Client: My target is a DUF6894 domain-containing protein from Rhizobium: MPRFYFNILSEAGSLDDWEGTELPDLDAARMEAVRDARALMSSAVLLGYDIASRSVEIRNETGDILLVLPFSEAVKRVG

My starting antibody Fv is: VH: QVQLVQSGAEVKKPGSSVKVSCKASGGRSGYHPLSWVRQAPGQGLEYLGEVLMLLDLINYNKKFKGRVTITADKSTSTAYMELSSLRSEDTAVYYCARLTPVDVSEEDLQAYWGQGTMVTVSS VL: DVVMTQSPLSLPVTLGQPASISCRSSQSLLDSDGDNLLNWFQQRPGQSPRRLIYKGSNRASGVPDRFSGSGSGTDFTLKISRVEAEDVGVYYCMQDLQLPLTFGQGTKLEIK

Structure prediction before any mutation:
């Protein structure tokens, strides 16, 4: 299975995922990034922080950027 | 399975500091707030603060502001709580815990509390 | 800060009989989704606490069905339908609607 790396991008820079995760394809990696973004936003809101301006950057093993998912796109706005 | 393992018991003198560690293993432990709570002998539970380890986002109970410092080392998945200017009233068991479920999967709900670290402050 | 008040603080119970513990908050614990952000923890003698109930009425994994939570807003109840010897310990309510997280004083359950 290919391995994907999920970096967290902010204005302060990149928080790199050194471990990576083996997933079958990019569609699976995108779903994982959505879950990660939602989990982090939920936790951050509890502590009183808004981190919706951050993004998940998905890279492959050779370092190529496959997708950049803004946290704001991981959720649907209601009202 | 998420597990929270704390450092060992400590005996400290008044005026000194103590630093307790909490290693959070398993799952996406850095994605959830990790809280620090203490319990003096025969007393109830008292919240000190918490950290979201992945992003280094921290909140302190204002009651302890200035004496409590919470840090995290993402490379070892370990959080630290340091309490300064110790007094005899700070004698307590100090816990790290996942107090607020973010994802209510059954596995995430089972690993709520570390084993506790007894800190004794005596003259 | 949200003040959490438990009653009773000491609860002697005959084995096999029901037990009921009350928790009142100084303000409503309902969030915008209609969930009551109220938790119950059990601390057996010499052990770390463990979660029994989250969001007012949901049993945590591995918690026997003799434990139930009810209530809404500011008034909550933990019930044990039939007390067993292993239920001895101290029970705490906690709100997680806002920081700082705050606990009730605890209710010590003992077998008479």
């Amino acid at each position: 299975m290919p391995r994907f790396y999920f970096n967290i991008l902010s204005e302060a820079g990149s928080l790199d995922d050194w471990e990576g995760t083996e997933l079958p394809d990019l569609d699976a990696a995108r779903m994982e990034a959505v879950r990660d973004a939602r989990a982090l936003m939920s936790s951050a809101v509890l502590l009183g922080y808004d981190i919706a301006s951050r993004s998940v950057e998905i890279r492959n093993e050779t370092g190529d950027i496959l997708l950049v998912l803004p946290f704001s796109e991981a959720v649907k706005r209601v009202g | 399975q998420v597990q929270l393992v704390q450092s060992g018991a400590e005996v400290k003198k008044p005026g000194s500091s103590v630093k307790v560690s909490c290693k959070a293993s398993g799952g996406r432990s850095g994605y959830h707030p990790l809280s620090w709570v203490r319990q003096a002998p025969g007393q109830g539970l008292e919240y000190l603060g918490e950290v979201l380890m992945l992003l280094d986002l921290i909140n302190y109970n204002k009651k302890f502001k200035g004496r409590v410092t919470i840090t995290a080392d993402k490379s070892t998945s370990t959080a630290y709580m340091e309490l300064s200017s110790l007094r005899s009233e700070d004698t307590a068991v100090y816990y790290c815990a996942r107090l607020t479920p973010v994802d209510v999967s059954e596995e995430d709900l089972q690993a709520y509390w570390g084993q506790g670290t007894m800190v004794t402050v005596s003259s | 800060d949200v003040v959490m008040t438990q009653s009773p603080l000491s609860l002697p119970v005959t084995l096999g009989q029901p037990a009921s513990i009350s928790c009142r908050s100084s303000q409503s614990l309902l969030d915008s989704d209609g969930d009551n952000l109220l938790n119950w923890f059990q601390q057996r003698p010499g052990q770390s606490p463990r979660r029994l109930i989250y969001k007012g009425s949901n049993r945590a994994s591995g918690v026997p069905d003799r434990f139930s939570g009810s209530g809404s807003g500011t008034d909550f109840t933990l019930k044990i339908s039939r007390v067993e010897a292993e239920d001895v310990g101290v029970y705490y309510c906690m709100q997680d609607l806002q920081l700082p997280l705050t606990f009730g004083q605890g209710t010590k359950l003992e077998i008479k």

Where do they meet?

Consultant: Mainly along the target's helical stretch from Glu32 to Leu47, plus nearby loop residues such as Tyr49. Heavy-chain Arg28 forms salt bridges with target Glu32 and Asp36, while CDR-H2 leucines cover target Leu40, Ala44 and Leu47. Numbering is sequential along each chain. All structures and binding outcomes here are computational estimates, and none has been measured.

Client: What happens with heavy-chain L55W and T100I?

Consultant: The predicted effect is strongly negative. In the parent, heavy-chain Leu55 rests on target Leu40, and heavy-chain Thr100 grazes target Leu46. The mutant has no reliable pose, so crowding by tryptophan is only a possibility, and neither mutation can be singled out.

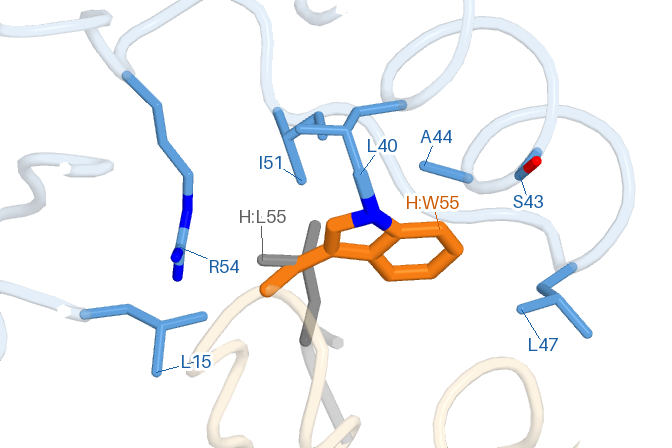
Heavy-chain L55W near target Leu15, Leu40 and Ile51, with the old side chain gray, the new one orange and target residues blue. These views use one predicted model apiece and draw its polar contacts as dashes; a bond that most other predictions lack is treated as absent in the text.

Client: And heavy-chain L55D with I58L?

Consultant: This design is predicted to bind much more weakly, and its placement is uncertain. Aspartate would put a charge beside target Leu40, which may be costly. Heavy-chain Ile58 normally hydrogen-bonds to target Tyr49 through its backbone, but whether leucine preserves that is unknown.

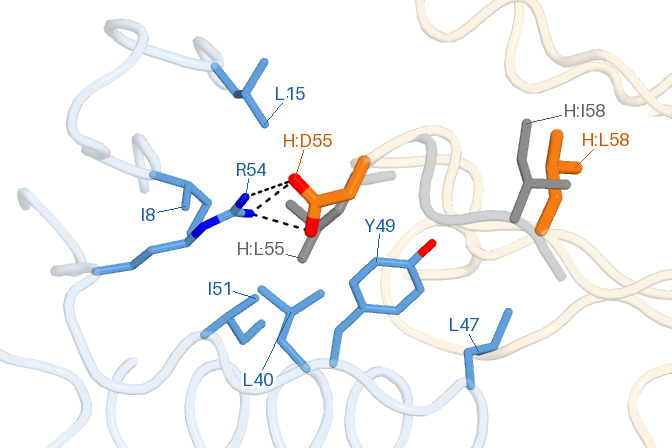
Heavy-chain L55D and I58L, with target Leu40, Leu47 and Tyr49.

Client: What about heavy-chain L55E with N59W?

Consultant: The pair is predicted to destabilize the complex severely. It replaces both the leucine against target Leu40 and an asparagine that brushes target Leu47. The new contacts cannot be assigned with confidence.

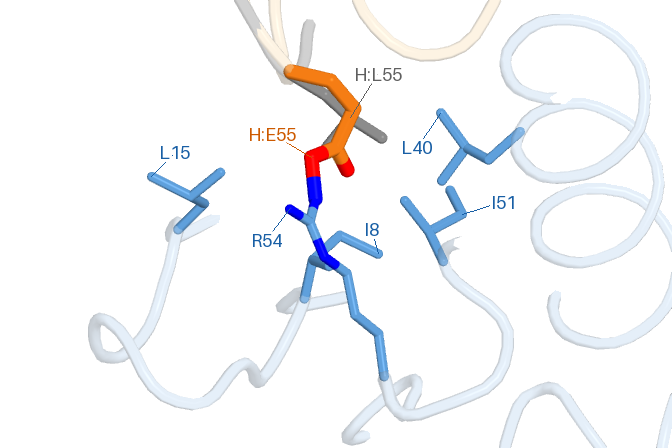
Heavy-chain L55E near target Ile8, Leu15 and Leu40.

Client: And heavy-chain L55E alone?

Consultant: The modelled interaction gets weaker, though less drastically than with the pair. Again there is no dependable pose, but a carboxylate is plausibly a poor partner for the nonpolar side chain of target Leu40.

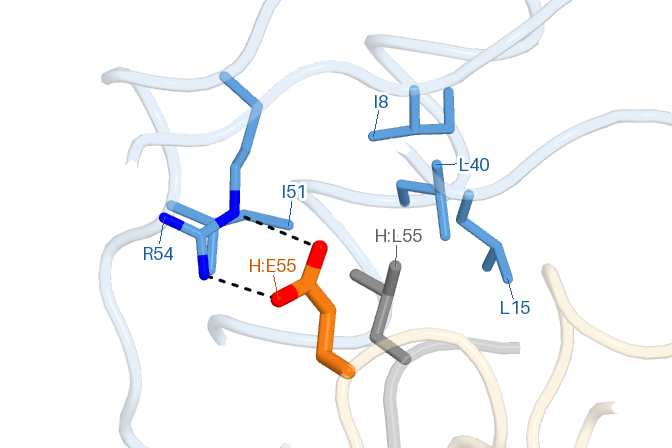
Heavy-chain L55E, with target Leu40, Ile51 and Arg54.

Client: How does heavy-chain L55I fare?

Consultant: It is predicted to impair binding greatly, leaving no trustworthy pose. Isoleucine is just as hydrophobic but branches closer to the backbone, so the fit against target Leu40 may depend on leucine's shape. The starting design remains the parent.

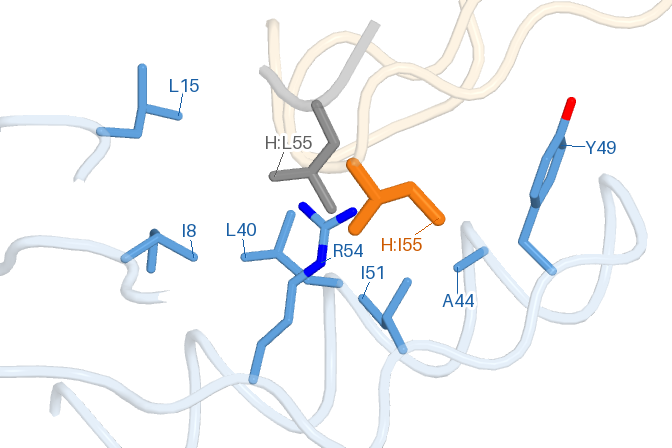
Heavy-chain L55I laid onto the parent's pose, near target Leu40, Ala44 and Tyr49.

Client: What do heavy-chain I58T and S105Y do?

Consultant: They are predicted to improve binding, and this design becomes the parent. Heavy-chain Ser105 has no lasting contact, whereas tyrosine lies against target Arg35, Asp36 and Ala39 and hydrogen-bonds to that aspartate. Heavy-chain Thr58 keeps the backbone bond to target Tyr49. Elsewhere, heavy-chain Val104 gains contact with target Ala39, while heavy-chain Leu57 loses target Ala44. The tyrosine's ring and hydroxyl offer a likely explanation, though the two mutations are not separated.

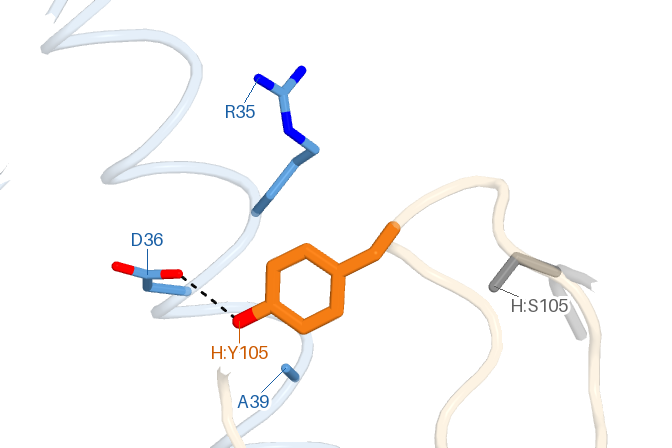
Heavy-chain S105Y beside target Arg35, Asp36 and Ala39, with the old binder laid onto the new pose.

Client: What about heavy-chain V104N?

Consultant: Its predicted effect is negative. Valine sits against target Arg38 and Ala39, while asparagine only skims target Arg35 and Arg38. A polar amide probably suits alanine's methyl group and arginine's hydrocarbon stem less well. A new hydrogen bond from heavy-chain Arg28 to target Thr21 apparently does not compensate.

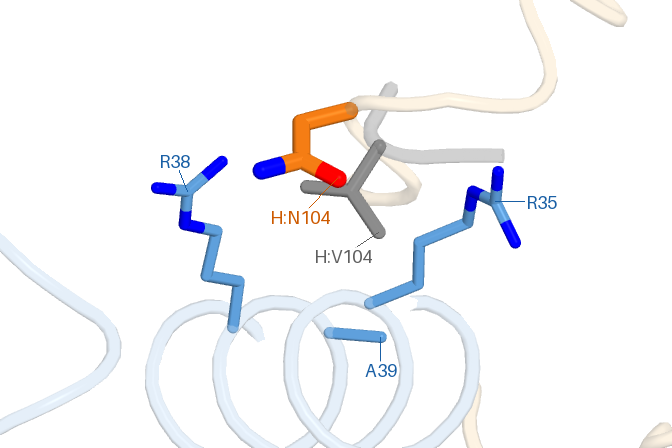
Heavy-chain V104N, with target Arg35, Arg38 and Ala39.

Client: And heavy-chain E50P?

Consultant: This design is predicted to bind more tightly, so the mutation is carried forward. Both glutamate and proline contact target Leu47, so the contacts alone don't explain the gain. Perhaps a nonpolar ring is easier to bury beside leucine than a charge is.

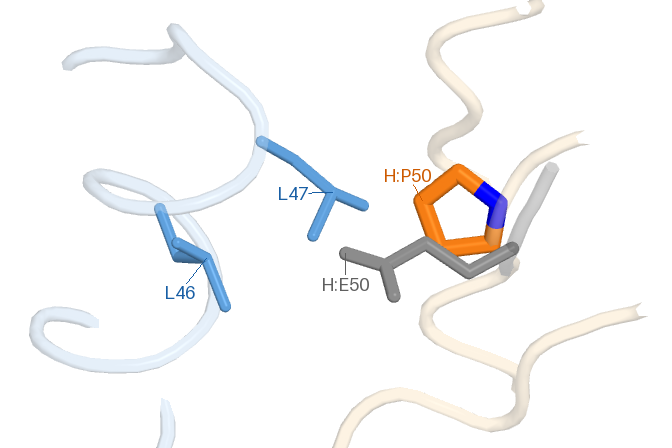
Heavy-chain E50P next to target Leu46 and Leu47.

Client: How about heavy-chain T100N with Q110E?

Consultant: Together they are predicted to stabilize the complex, and both join the parent. The reason is unclear. Heavy-chain Thr100 by now rests on target Leu46, which asparagine only grazes, and heavy-chain position 110 has no steady contact before or after. Heavy-chain Leu52 does gain contact with target Leu40, so the benefit may be indirect.

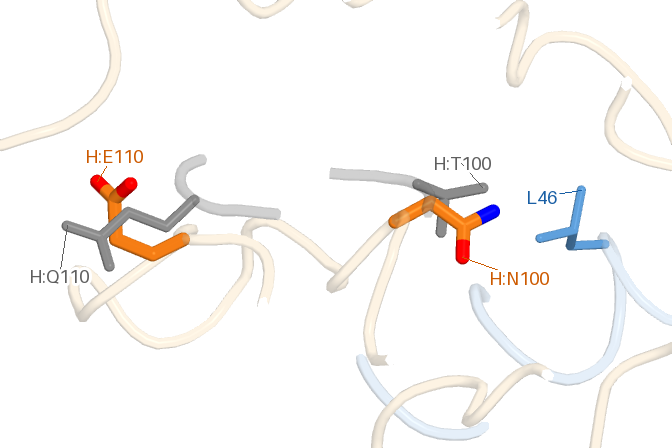
Heavy-chain T100N and Q110E, with target Leu46.

Client: What does heavy-chain V104N do in this parent?

Consultant: It is again predicted to impair binding. Valine here touches target Arg35, Arg38 and Ala39, and asparagine holds none of them. Heavy-chain Tyr105 also loses its hydrogen bond to target Asp36, suggesting that the valine helps position its neighbor.

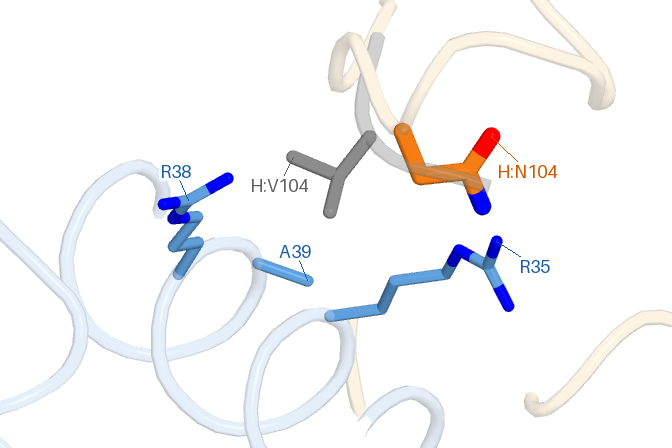
Heavy-chain V104N beside target Arg35, Arg38 and Ala39.

Client: And heavy-chain V102F with Y105S?

Consultant: The modelled interaction gets far weaker. Heavy-chain Val102 nestles against target Ala39, Ser42 and Ser43, and heavy-chain Tyr105 covers the patch around target Asp36. Neither replacement keeps a steady contact. Other contacts go too, including that of light-chain Leu99 with target Leu46. Phenylalanine may be too large for its site and serine too short to reach, but their shares are unknown.

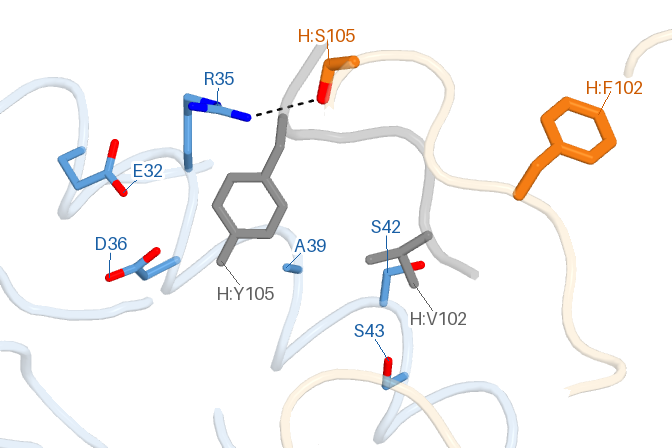
Heavy-chain V102F and Y105S, with target Arg35, Asp36, Ala39, Ser42 and Ser43.

Client: What happens with heavy-chain L52G and L54V?

Consultant: They are predicted to destabilize the complex greatly. Both parent leucines lean on target Leu40, and heavy-chain Leu52 also meets target Ser43 and Ala44. The mutant cannot be placed reliably, but shortening both side chains would plausibly hollow out this hydrophobic cluster.

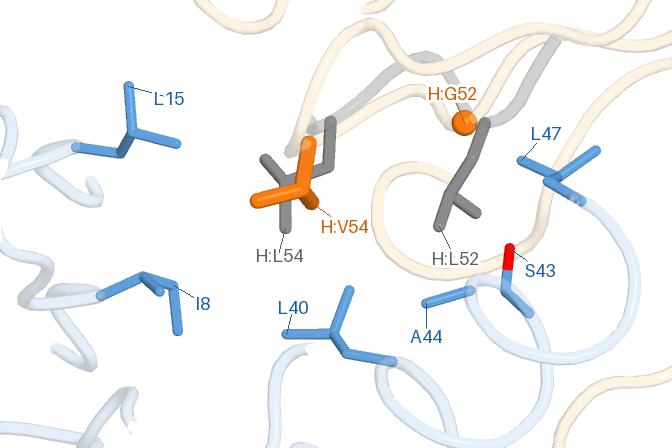
Heavy-chain L52G and L54V near target Leu40, Ser43 and Ala44.

Client: What about heavy-chain P50V with N100F?

Consultant: This design is predicted to bind more weakly. Valine keeps proline's contact with target Leu47, and phenylalanine engages target Leu46 more fully than asparagine does. However, heavy-chain Leu52, Asn59 and Val102 lose their packing against target Leu40, Leu47 and Ser42, respectively. A local gain may thus disturb the wider fit.

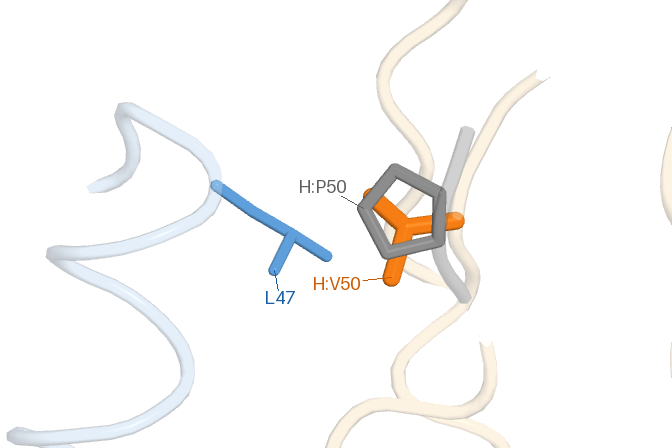
Heavy-chain P50V beside target Leu47.

Client: And heavy-chain V102S with Y105D?

Consultant: The predicted effect is negative. Unlike valine and tyrosine, neither new residue stays in contact with the target helix, and heavy-chain Val104 slips off target Arg35 and Arg38. Heavy-chain Arg28 also ends up near target Arg35, where like charges may repel. Small polar side chains seem unable to replace the lost packing.

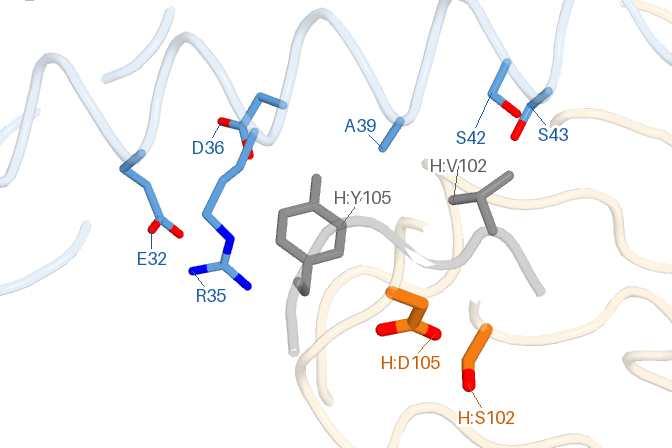
Heavy-chain V102S and Y105D, with target Arg35, Asp36, Ala39, Ser42 and Ser43.

Client: How does heavy-chain R28Y fare?

Consultant: The modelled interaction gets weaker. Arginine forms a salt bridge with target Glu32, whereas tyrosine finds no steady partner. Heavy-chain Tyr31 gains contacts with target Asp36 and Ala39, but heavy-chain Leu52 and Tyr105 lose target Leu40 and Ala39, respectively. The missing charge pair is a likely cause.

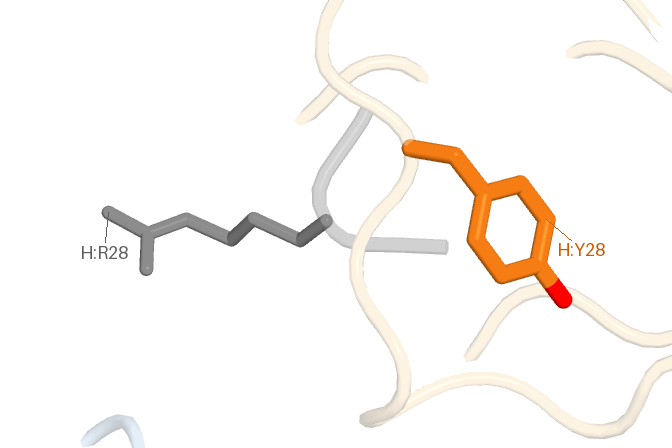
Heavy-chain R28Y, with the old binder laid onto the new pose and no target residue close enough to draw.

Client: Which design is best overall?

Consultant: The one carrying heavy-chain E50P, I58T, T100N, S105Y and Q110E. It is predicted to bind much more tightly than the starting design, with a confidently modelled interface: VH: QVQLVQSGAEVKKPGSSVKVSCKASGGRSGYHPLSWVRQAPGQGLEYLGPVLMLLDLTNYNKKFKGRVTITADKSTSTAYMELSSLRSEDTAVYYCARLNPVDVYEEDLEAYWGQGTMVTVSS VL: DVVMTQSPLSLPVTLGQPASISCRSSQSLLDSDGDNLLNWFQQRPGQSPRRLIYKGSNRASGVPDRFSGSGSGTDFTLKISRVEAEDVGVYYCMQDLQLPLTFGQGTKLEIK

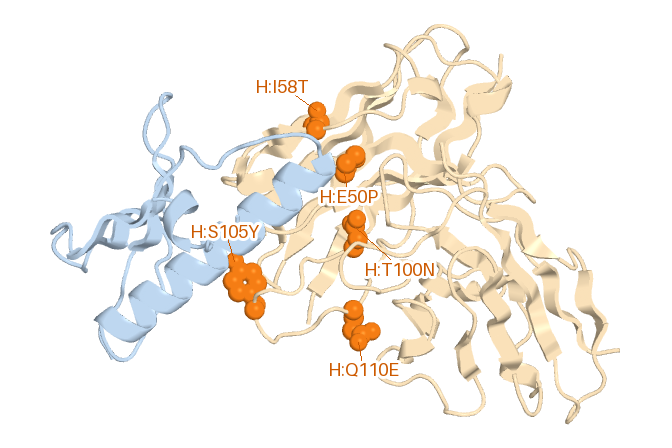
The whole final complex, with the target pale blue, the binder pale orange and the side chains that differ from the start as orange spheres.

Client: So what does this target want from a binder?

Consultant: The predictions favor closely fitting nonpolar side chains over its exposed leucines. Heavy-chain Leu52, Leu54 and Leu55 gather around target Leu40, helped by heavy-chain Tyr31. Heavy-chain Pro33 and Pro50 meet target Leu47, and light-chain Leu99 covers target Leu46. At heavy-chain position 58, either isoleucine or threonine supports the backbone bond to target Tyr49.

Toward the charged end of the helix, they favor compact valines at heavy-chain positions 102 and 104 around target Ala39, heavy-chain Tyr105 to pack and hydrogen-bond at target Asp36, and positively charged heavy-chain Arg28 opposite target Glu32.

In the heavy chain, they argue against replacing Leu55, even with isoleucine, shrinking Leu52 and Leu54 together, putting asparagine at 104, replacing Val102 and Tyr105 together, or giving up the Arg28 salt bridge.